# Ranking variants of a minibinder against shikimate kinase

The target is shikimate kinase from Actinomycetota.

Target sequence: MSKAKLQHVTLVGHMGSGKSTIGPLLGSLMDFGHVDLDVVIANRAGRSIGVIFEEKGEKVFRDLEEQALKSKISSLDPLVISTGGGIVERTSNRKLLKEESLVVWLRADIEALVKRVSRHSLRPLLKGKDPLEVLTQLDEERASLYEDLADIEIDTSNMKPSNVSELLFDSLKSHLGVENE

Starting binder: GRKLLAFKPEPLDPDDAYVYVYIYLDLQGDDELAERLYDFIERYMKEEGKELYHLGAATFFYDEDSEAAVWALIRREDLPEFRKRVEEFVEEQ

Predicted complex (target, then binder):
Amino acid sequence: MSKAKLQHVTLVGHMGSGKSTIGPLLGSLMDFGHVDLDVVIANRAGRSIGVIFEEKGEKVFRDLEEQALKSKISSLDPLVISTGGGIVERTSNRKLLKEESLVVWLRADIEALVKRVSRHSLRPLLKGKDPLEVLTQLDEERASLYEDLADIEIDTSNMKPSNVSELLFDSLKSHLGVENE
Amino acid sequence: GRKLLAFKPEPLDPDDAYVYVYIYLDLQGDDELAERLYDFIERYMKEEGKELYHLGAATFFYDEDSEAAVWALIRREDLPEFRKRVEEFVEEQ
């Protein structure tokens, strides 16, 4: 029971760090289910997260985000959980992540993040704004929170998603030991 | 080699009317492939009057060894034709 809850793997980090790309690959390698909390939120609300932000505001979104995290992290079956960059904003979320999962921080240099998000900038926080300025500010606010939470830290700046997922899988086997049975 | 690395449907619930699909690409030096696939999906689904949510893409540039992913939330009933059209599009690139 308690070992199964400690086997959840959560991916944290800035937008563009690869959480949505690496999560499903890692899930396949580990034979875990994969969920993306932003997708869970949007599906439950019947609206995109961008529309939720604009129509209901950030507080309502963070409430939905907290509810989605609580729901998925209490699953009896182990999951790989991809989170939004702002998951770390609330102390209650940070406590759940730390207590109920193995936390992986996917980080990348700001320049790499900008390159990744600028080509496909559909993110609510970036709409009509300079990605470099936004990501720099977010990093100042959040980097220490990711660092404090992380059980594993991987720099994805110069790595392909497939290589990141394989490296991460190998690292997780070391952390999980016999739990990989 | 094949540019389509994987096509991964992930239903949120077995009975959900929607399925989340991840499409992984080996770009083989074609840095714009993910963007073209994104545009194709958007156009195809719109022209067919089919529901399309959360369409997104990310490209991880690493010289000529880059990879990318494209993802979307679509109706479960649309999945077989969606897969076929995506596979055909990527193969033609």
């Amino acid at each position: 029971m308690s070992k199964a809850k400690l086997q959840h793997v959560t991916l944290v980090g800035h937008m563009g760090s690869g959480k949505s790309t690496i999560g499903p690959l890692l899930g396949s390698l580990m034979d875990f289910g994969h969920v993306d909390l932003d997708v869970v939120i949007a599906n439950r609300a019947g609206r995109s997260i961008g529309v939720i932000f604009e129509e209901k505001g950030e507080k309502v979104f963070r409430d939905l985000e907290e509810q989605a995290l609580k729901s998925k992290i209490s699953s009896l079956d182990p999951l790989v959980i991809s989170t939004g960059g702002g998951i770390v904003e609330r102390t209650s979320n940070r406590k759940l992540l730390k207590e109920e999962s193995l936390v992986v921080w996917l980080r990348a240099d700001i320049e790499a993040l900008v390159k990744r998000v600028s080509r496909h900038s559909l993110r609510p926080l970036l709409k009509g704004k300079d990605p470099l300025e936004v990501l720099t500010q977010l990093d100042e606010e959040r980097a220490s929170l990711y660092e404090d939470l992380a059980d594993i830290e991987i720099d994805t700046s110069n790595m392909k998603p497939s290589n990141v997922s394989e490296l991460l899988f190998d690292s997780l086997k070391s952390h999980l030991g016999v739990e990989n049975e | 080699g094949r540019k389509l690395l994987a096509f991964k449907p992930e239903p949120l619930d077995p009975d959900d009317a929607y399925v989340y699909v991840y499409i992984y690409l080996d770009l083989q030096g074609d840095d714009e492939l993910a963007e073209r696939l994104y545009d194709f999906i958007e156009r195809y689904m719109k022209e067919e009057g089919k529901e399309l949510y959360h369409l997104g893409a990310a490209t991880f540039f690493y010289d000529e060894d880059s990879e990318a992913a494209v993802w979307a939330l679509i109706r479960r009933e649309d999945l077989p034709e969606f897969r076929k059209r995506v596979e055909e599009f990527v193969e033609e690139q």

All structures and binding changes here are computed predictions, not measurements.

## K8Y + Y22W + W71L

In the starting binder, three strands carry these positions: Lys8 hydrogen bonds to target Ser28, Tyr22 rests against target Pro24, and Trp71 grazes target Thr21. Does K8Y + Y22W + W71L make the binder less effective?

Result: Yes, it is predicted to be far less effective. The starting design remains the current lead.

This candidate cannot be placed reliably on the target, so there are no new contacts to show which mutation is responsible.

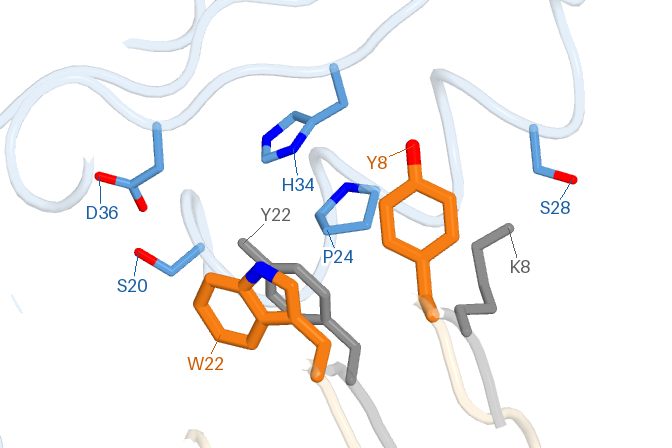
Y22W and K8Y near target Pro24 and Ser28, with old side chains in gray, new ones in orange and target residues in blue. Here and below, any dashes link polar atoms that lie close in one sampled model; the discussion ignores those that don't recur across predictions.

## E10Q + T59E

On the binder's first strand, Glu10 both touches and hydrogen bonds to target His34. On its third, Thr59 just reaches target Arg116. Would E10Q + T59E hurt how the binder sticks?

Result: Yes, it is predicted to hurt, and neither mutation is kept.

Gln10 stays against His34 without the hydrogen bond, while Glu59 forms a salt bridge with target Arg119. The new charge pair apparently cannot make up for the lost bond or for removing threonine, a residue well suited to strands.

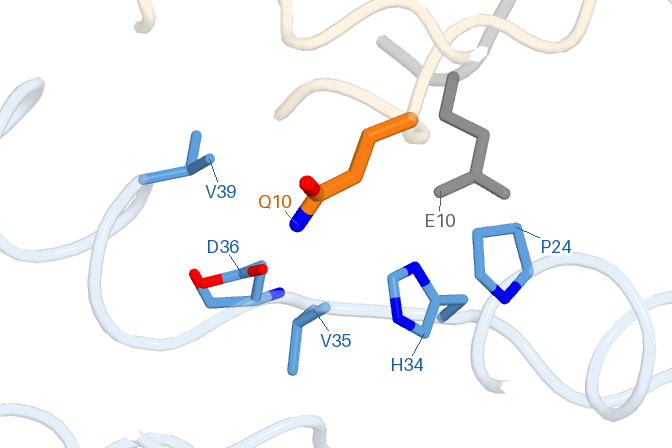
E10Q beside target His34, Val35 and Asp36.

## L55V + E67R

The binder's third-strand Leu55 brushes target Leu122. Its fourth-strand Glu67 lies against target Lys160 and Pro161 and hydrogen bonds to both the backbone and side chain of target Ser162. Suppose L55V + E67R is introduced: what happens to binding?

Result: It is predicted to weaken sharply, so the current lead stands.

No dependable bound arrangement emerges. The charge reversal is the likelier culprit, since arginine cannot accept hydrogen bonds as glutamate does and would sit beside a positive lysine, though L55V may contribute.

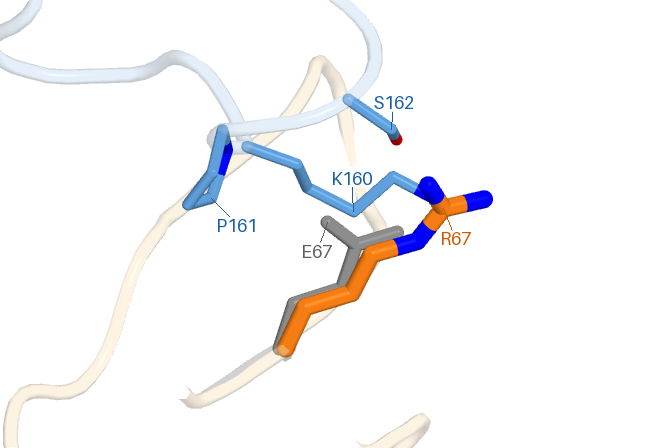
E67R, laid onto the earlier design's pose, beside target Lys160, Pro161 and Ser162.

## L12V + A58E

Leu12, in a binder loop, makes only glancing contact with target Asn43. Ala58, on the third strand, does the same with target Thr21 and His120. Does the L12V + A58E candidate lose affinity?

Result: No, it gains a great deal of predicted affinity and becomes the current lead.

Val12 settles against target Val39 and Asn43, and Glu58 hydrogen bonds to target Thr21 and the backbone of Gly16. Binder Thr59 gains a backbone hydrogen bond with target Arg116, while binder Glu35 adds contacts at target Ser118 and Arg119. Glycine-rich loops like the one holding Gly16 often cradle negative groups with their backbone NH groups, which could explain the gain, although the two mutations share the credit.

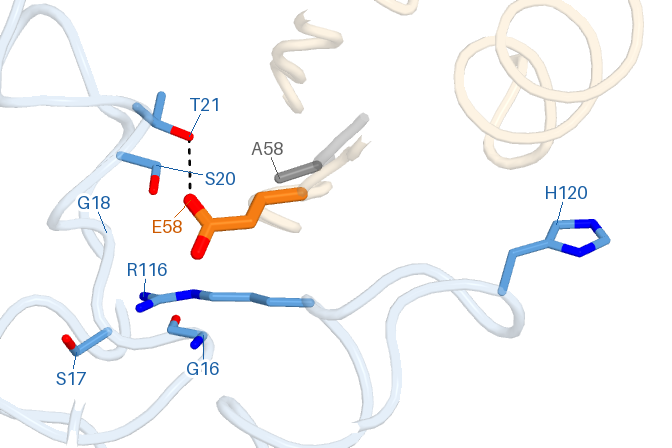
A58E beside target Gly16, Ser17, Gly18 and Thr21.

## E10D + E35K + T59K

Binder Glu10 and Thr59 hydrogen bond to target His34 and Arg116, respectively. Glu35, on the binder's first helix, bonds to target Ser118 and the Arg119 backbone. Could E10D + E35K + T59K give a tighter hold?

Result: No, the modelled hold is much looser, and the candidate is dropped.

Asp10 keeps the His34 bond, but Lys35 finds no lasting partner and Lys59 only skims Arg116. Binder Glu32 loses its salt bridge to target Arg119, and Glu58 its bond to target Gly16. Two added lysines are plausibly unwelcome near these target arginines.

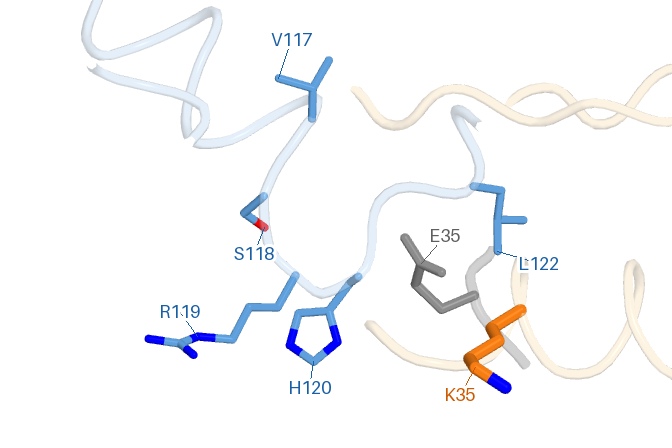
E35K near target Ser118, Arg119 and His120.

## E32Y + E58L

On the binder's first helix, Glu32 pairs with target Arg119, while binder Glu58 bonds to target Gly16 and Thr21. Does E32Y + E58L render the binder less effective?

Result: Yes, predicted binding is far weaker. Both glutamates stay in the current lead.

Tyr32 leans on Arg119 with no charge to offer it, and Leu58 touches target Gly16, Arg116 and Val117 without replacing the hydrogen bonds. Binder Glu35 also loses its bonds to target Ser118 and Arg119. Packing alone seems a poor substitute on this polar, positive surface.

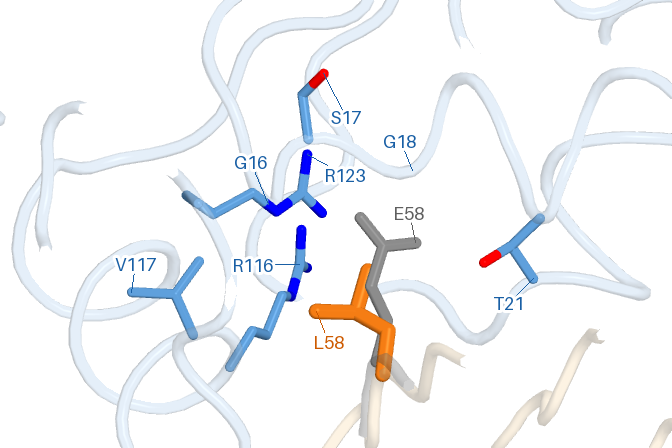
E58L among target Gly16, Thr21, Arg116 and Val117.

## Y53L + Y62V

Tyr53, on the binder's third strand, covers target Gly46 and Arg47. Tyr62, in a binder loop, meets target Asn158 and Met159. Would Y53L + Y62V hurt binding?

Result: No, it is actually expected to help, and this candidate becomes the current lead.

Leu53 keeps the same partners, while Val62 shifts to target Met159 and Lys160. Binder Phe60 loses contact with target Gly18. Smaller hydrophobic side chains may fit these target loops more easily, but the contacts do not clearly explain the gain.

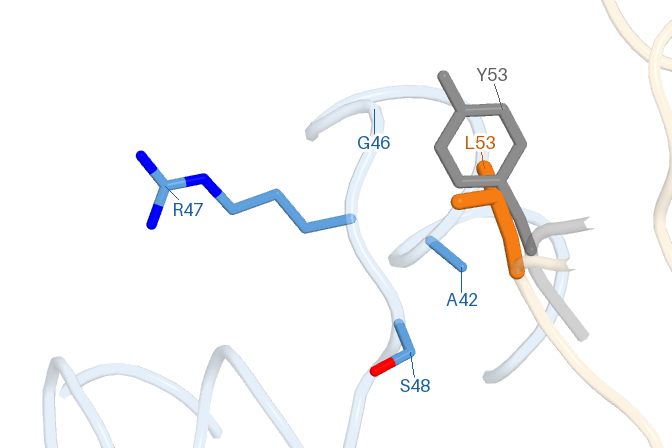
Y53L beside target Gly46 and Arg47.

## D39S + L53A + E58Y

Asp39, on the binder's first helix, hydrogen bonds to target His120. Binder Leu53 rests on target Gly46 and Arg47, and Glu58 engages target Gly16 and Thr21. Suppose D39S + L53A + E58Y is introduced: how does binding respond?

Result: It is predicted to weaken, so none of these mutations is carried forward.

Ser39 and Ala53 make no consistent target contact. Tyr58 lies against target Gly16, Arg116 and Val117, as leucine does, without glutamate's hydrogen bonds. All three mutations remove interactions, so any could contribute.

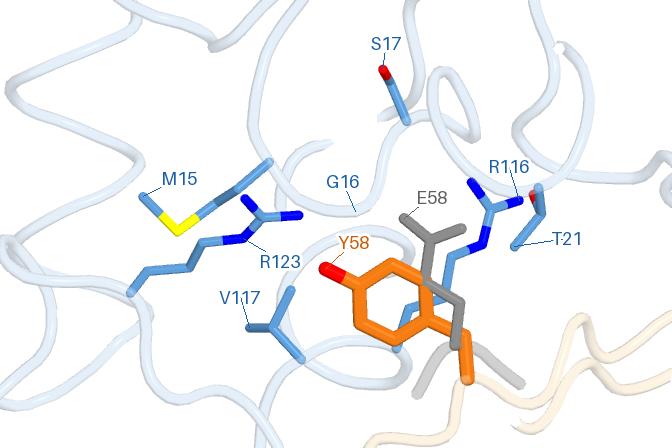
E58Y among target Gly16, Thr21, Arg116 and Val117.

## E51T + L53Q

Glu51, in a binder loop, skims target Gly46, while nearby Leu53 sits against that glycine and target Arg47. Does the E51T + L53Q candidate lose affinity?

Result: No, predicted affinity is roughly preserved. The current lead is unchanged.

Thr51 has no regular partner, and Gln53 lightly touches target Ala42, Asn43 and Gly46 through Ser48. Close hydrophobic packing at position 53 therefore looks optional, at least alongside E51T.

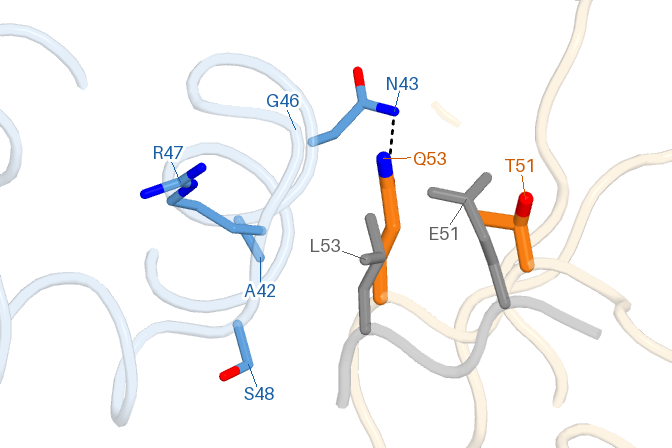
L53Q and E51T near target Ala42, Gly46 and Arg47.

## Y20F + Y38N + W71Y

On the binder's strands, Tyr20 touches target Val39 and Trp71 touches target Ser20. On its first helix, Tyr38 contacts target Ser118 and His120 and hydrogen bonds to Ser121. Could Y20F + Y38N + W71Y tighten the hold?

Result: No, the computed hold stays similar, and the mutations are not kept.

Phe20 and Tyr71 retain their partners, suggesting that other aromatic rings can serve there. Asn38 hydrogen bonds to target Ser118 as binder Glu35 stops doing so, and Glu58 adds a bond to the target's Thr21 backbone. Gains and losses may simply balance.

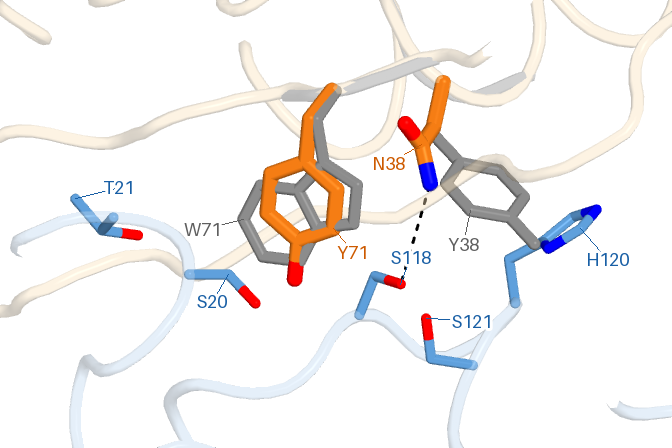
Y38N and W71Y with target Ser20, Ser118, His120 and Ser121.

## E58V + T59D

These positions are neighbors on the binder's third strand. Glu58 bonds to target Gly16 and Thr21, and Thr59 pairs backbone to backbone with target Arg116. Does E58V + T59D make the binder less effective?

Result: Yes, it is predicted to be much less effective and is set aside.

Val58 rests against Arg116, which Asp59 now scarcely reaches, and the hydrogen bonds at both positions are gone. A negative charge one residue along does not rescue the design, which suggests that the carboxylate's placement matters more than net charge.

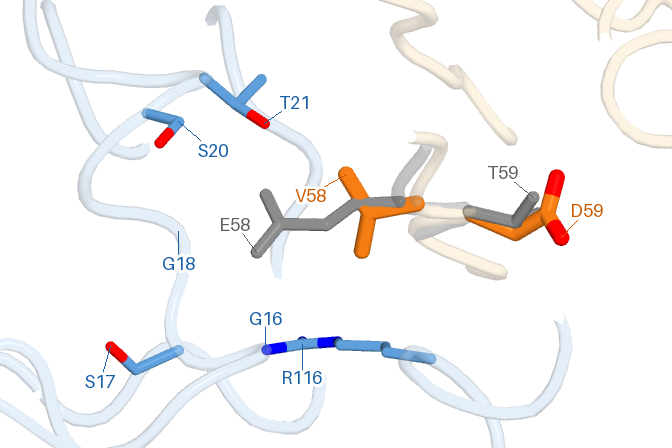
E58V and T59D near target Gly16, Thr21 and Arg116.

## H54K + F61Y

His54, on the binder's third strand, lies against target Val39. Phe61, in the following loop, touches target Lys115. Would H54K + F61Y hurt how the binder sticks?

Result: No real effect is predicted, and the current lead stays.

Lys54 and Tyr61 keep the same partners. Lysine's long carbon chain can plausibly cover valine much as histidine does, and tyrosine preserves phenylalanine's ring.

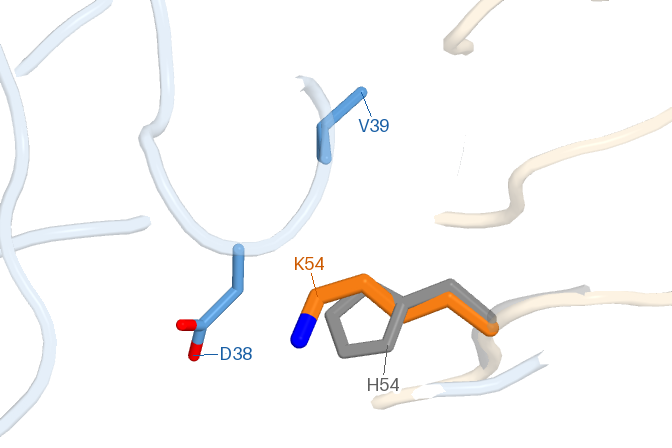
H54K beside target Asp38 and Val39.

## E35D + L53V + F60V

Binder Glu35 bonds to target Ser118 and Arg119, and Leu53 covers target Gly46 and Arg47. Phe60, on the binder's third strand, spans target Thr21, Arg116 and Pro161. Suppose E35D + L53V + F60V shortens all three: what happens to binding?

Result: It is predicted to weaken greatly, and the candidate is discarded.

Asp35 forms a salt bridge with Arg119 and a hydrogen bond to target His120, but Val53 loses Gly46 and Val60 loses Thr21. Binder Ala57, Glu58 and Thr59 also lose their bonds to the target backbone at Ser118, Gly16 and Arg116, respectively. Phenylalanine's bulk may help seat this strand, though its role is not isolated here.

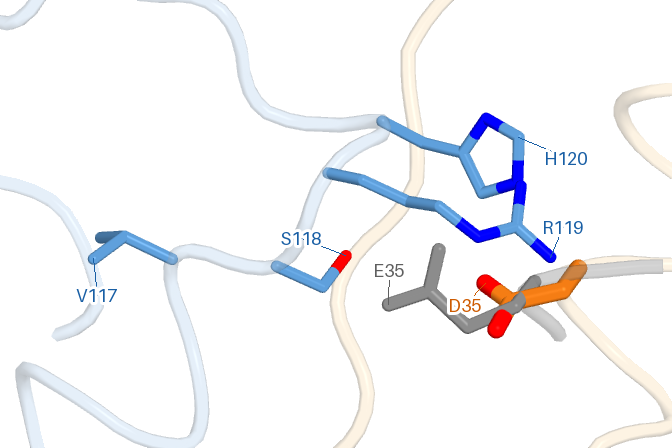
E35D beside target Ser118, Arg119 and His120.

## L55F + G56N

Leu55 and Gly56, on the binder's third strand, both make only faint contact with target Ser121. Does the L55F + G56N candidate lose affinity?

Result: No, modelled affinity is about the same, so the current lead is retained.

Phe55 makes no sustained contact, while Asn56 touches and hydrogen bonds to Ser121. Binder Asp39 also gains a salt bridge with target Arg119. These additions bring no clear benefit, perhaps because the polar groups give up similar interactions with water.

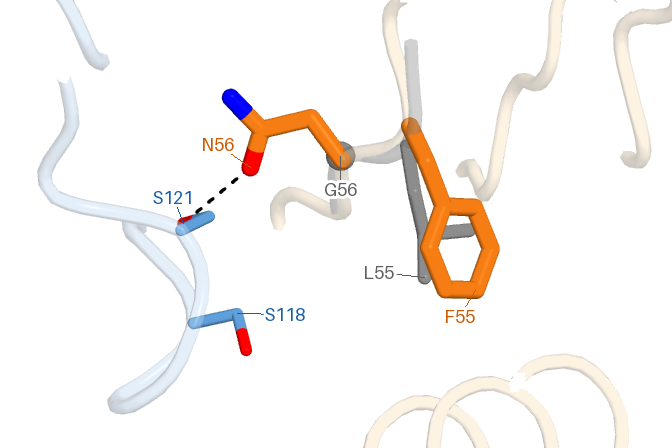
G56N and L55F near target Ser118 and Ser121.

## D16S + E35A + F61M

In the binder's loops, Asp16 hydrogen bonds to target Asn43 and Phe61 touches target Lys115. The binder's helical Glu35 bonds to target Ser118 and the Arg119 backbone. Could D16S + E35A + F61M give a tighter hold?

Result: Yes, a tighter hold is predicted, and this candidate becomes the current lead.

Ser16 keeps the Asn43 bond, while Ala35 and Met61 have no persistent target partners. Elsewhere, the binder's Val12 backbone bonds to target Lys72 and its Tyr22 to the target's Thr21 backbone, as binder Glu10 and Tyr22 leave target His34. The binder may be settling into a better position, and alanine may favor its helix, but no single mutation can take the credit.

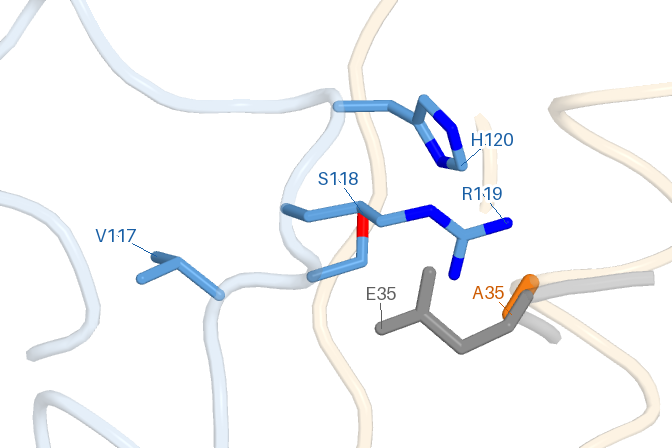
E35A near target Ser118, Arg119 and His120.

## L12V + D16S + E35A + Y53L + A58E + F61M + Y62V

Together, these mutations give the best design of the series. Its modelled interface is confident, and it is predicted to bind far better than the starting binder.

Final binder: GRKLLAFKPEPVDPDSAYVYVYIYLDLQGDDELAARLYDFIERYMKEEGKELLHLGAETFMVDEDSEAAVWALIRREDLPEFRKRVEEFVEEQ

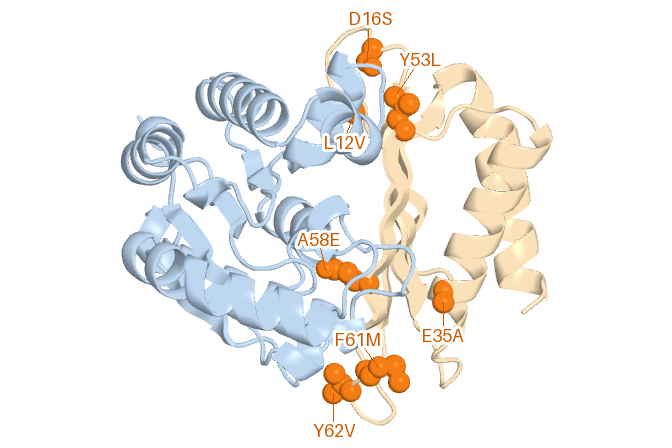
The whole final complex, with the target in pale blue, the binder in pale orange and side chains that differ from the start as orange spheres.

## What this target wants from a binder

The predictions most consistently favor glutamate at binder position 58, facing the target's glycine-rich loop. In the final design it hydrogen bonds to target Thr21 and the backbones of Gly18 and Thr21. Every candidate replacing it with leucine, tyrosine or valine ranks lower, though each carries other mutations too.

With the same caveat, the predictions favor keeping the binder's Thr59, the large ring of Phe60 between target Thr21, Arg116 and Pro161, and the acidic Glu67 beside target Lys160 and Ser162. Binder Lys8, Tyr22 and Trp71 also look worth preserving as a group. Compact hydrophobic residues suit positions 12, 53 and 62, against target Val39, Arg47 and Met159, respectively, although glutamine is tolerated at 53.

There appears to be more freedom at binder positions 20, 38, 54, 56 and 61, and position 35 needs no target contact at all. The predictions argue against adding positive charge near target Arg116, Arg119 or Lys160, and against trading the hydrogen bonds of binder Glu58 for hydrophobic packing.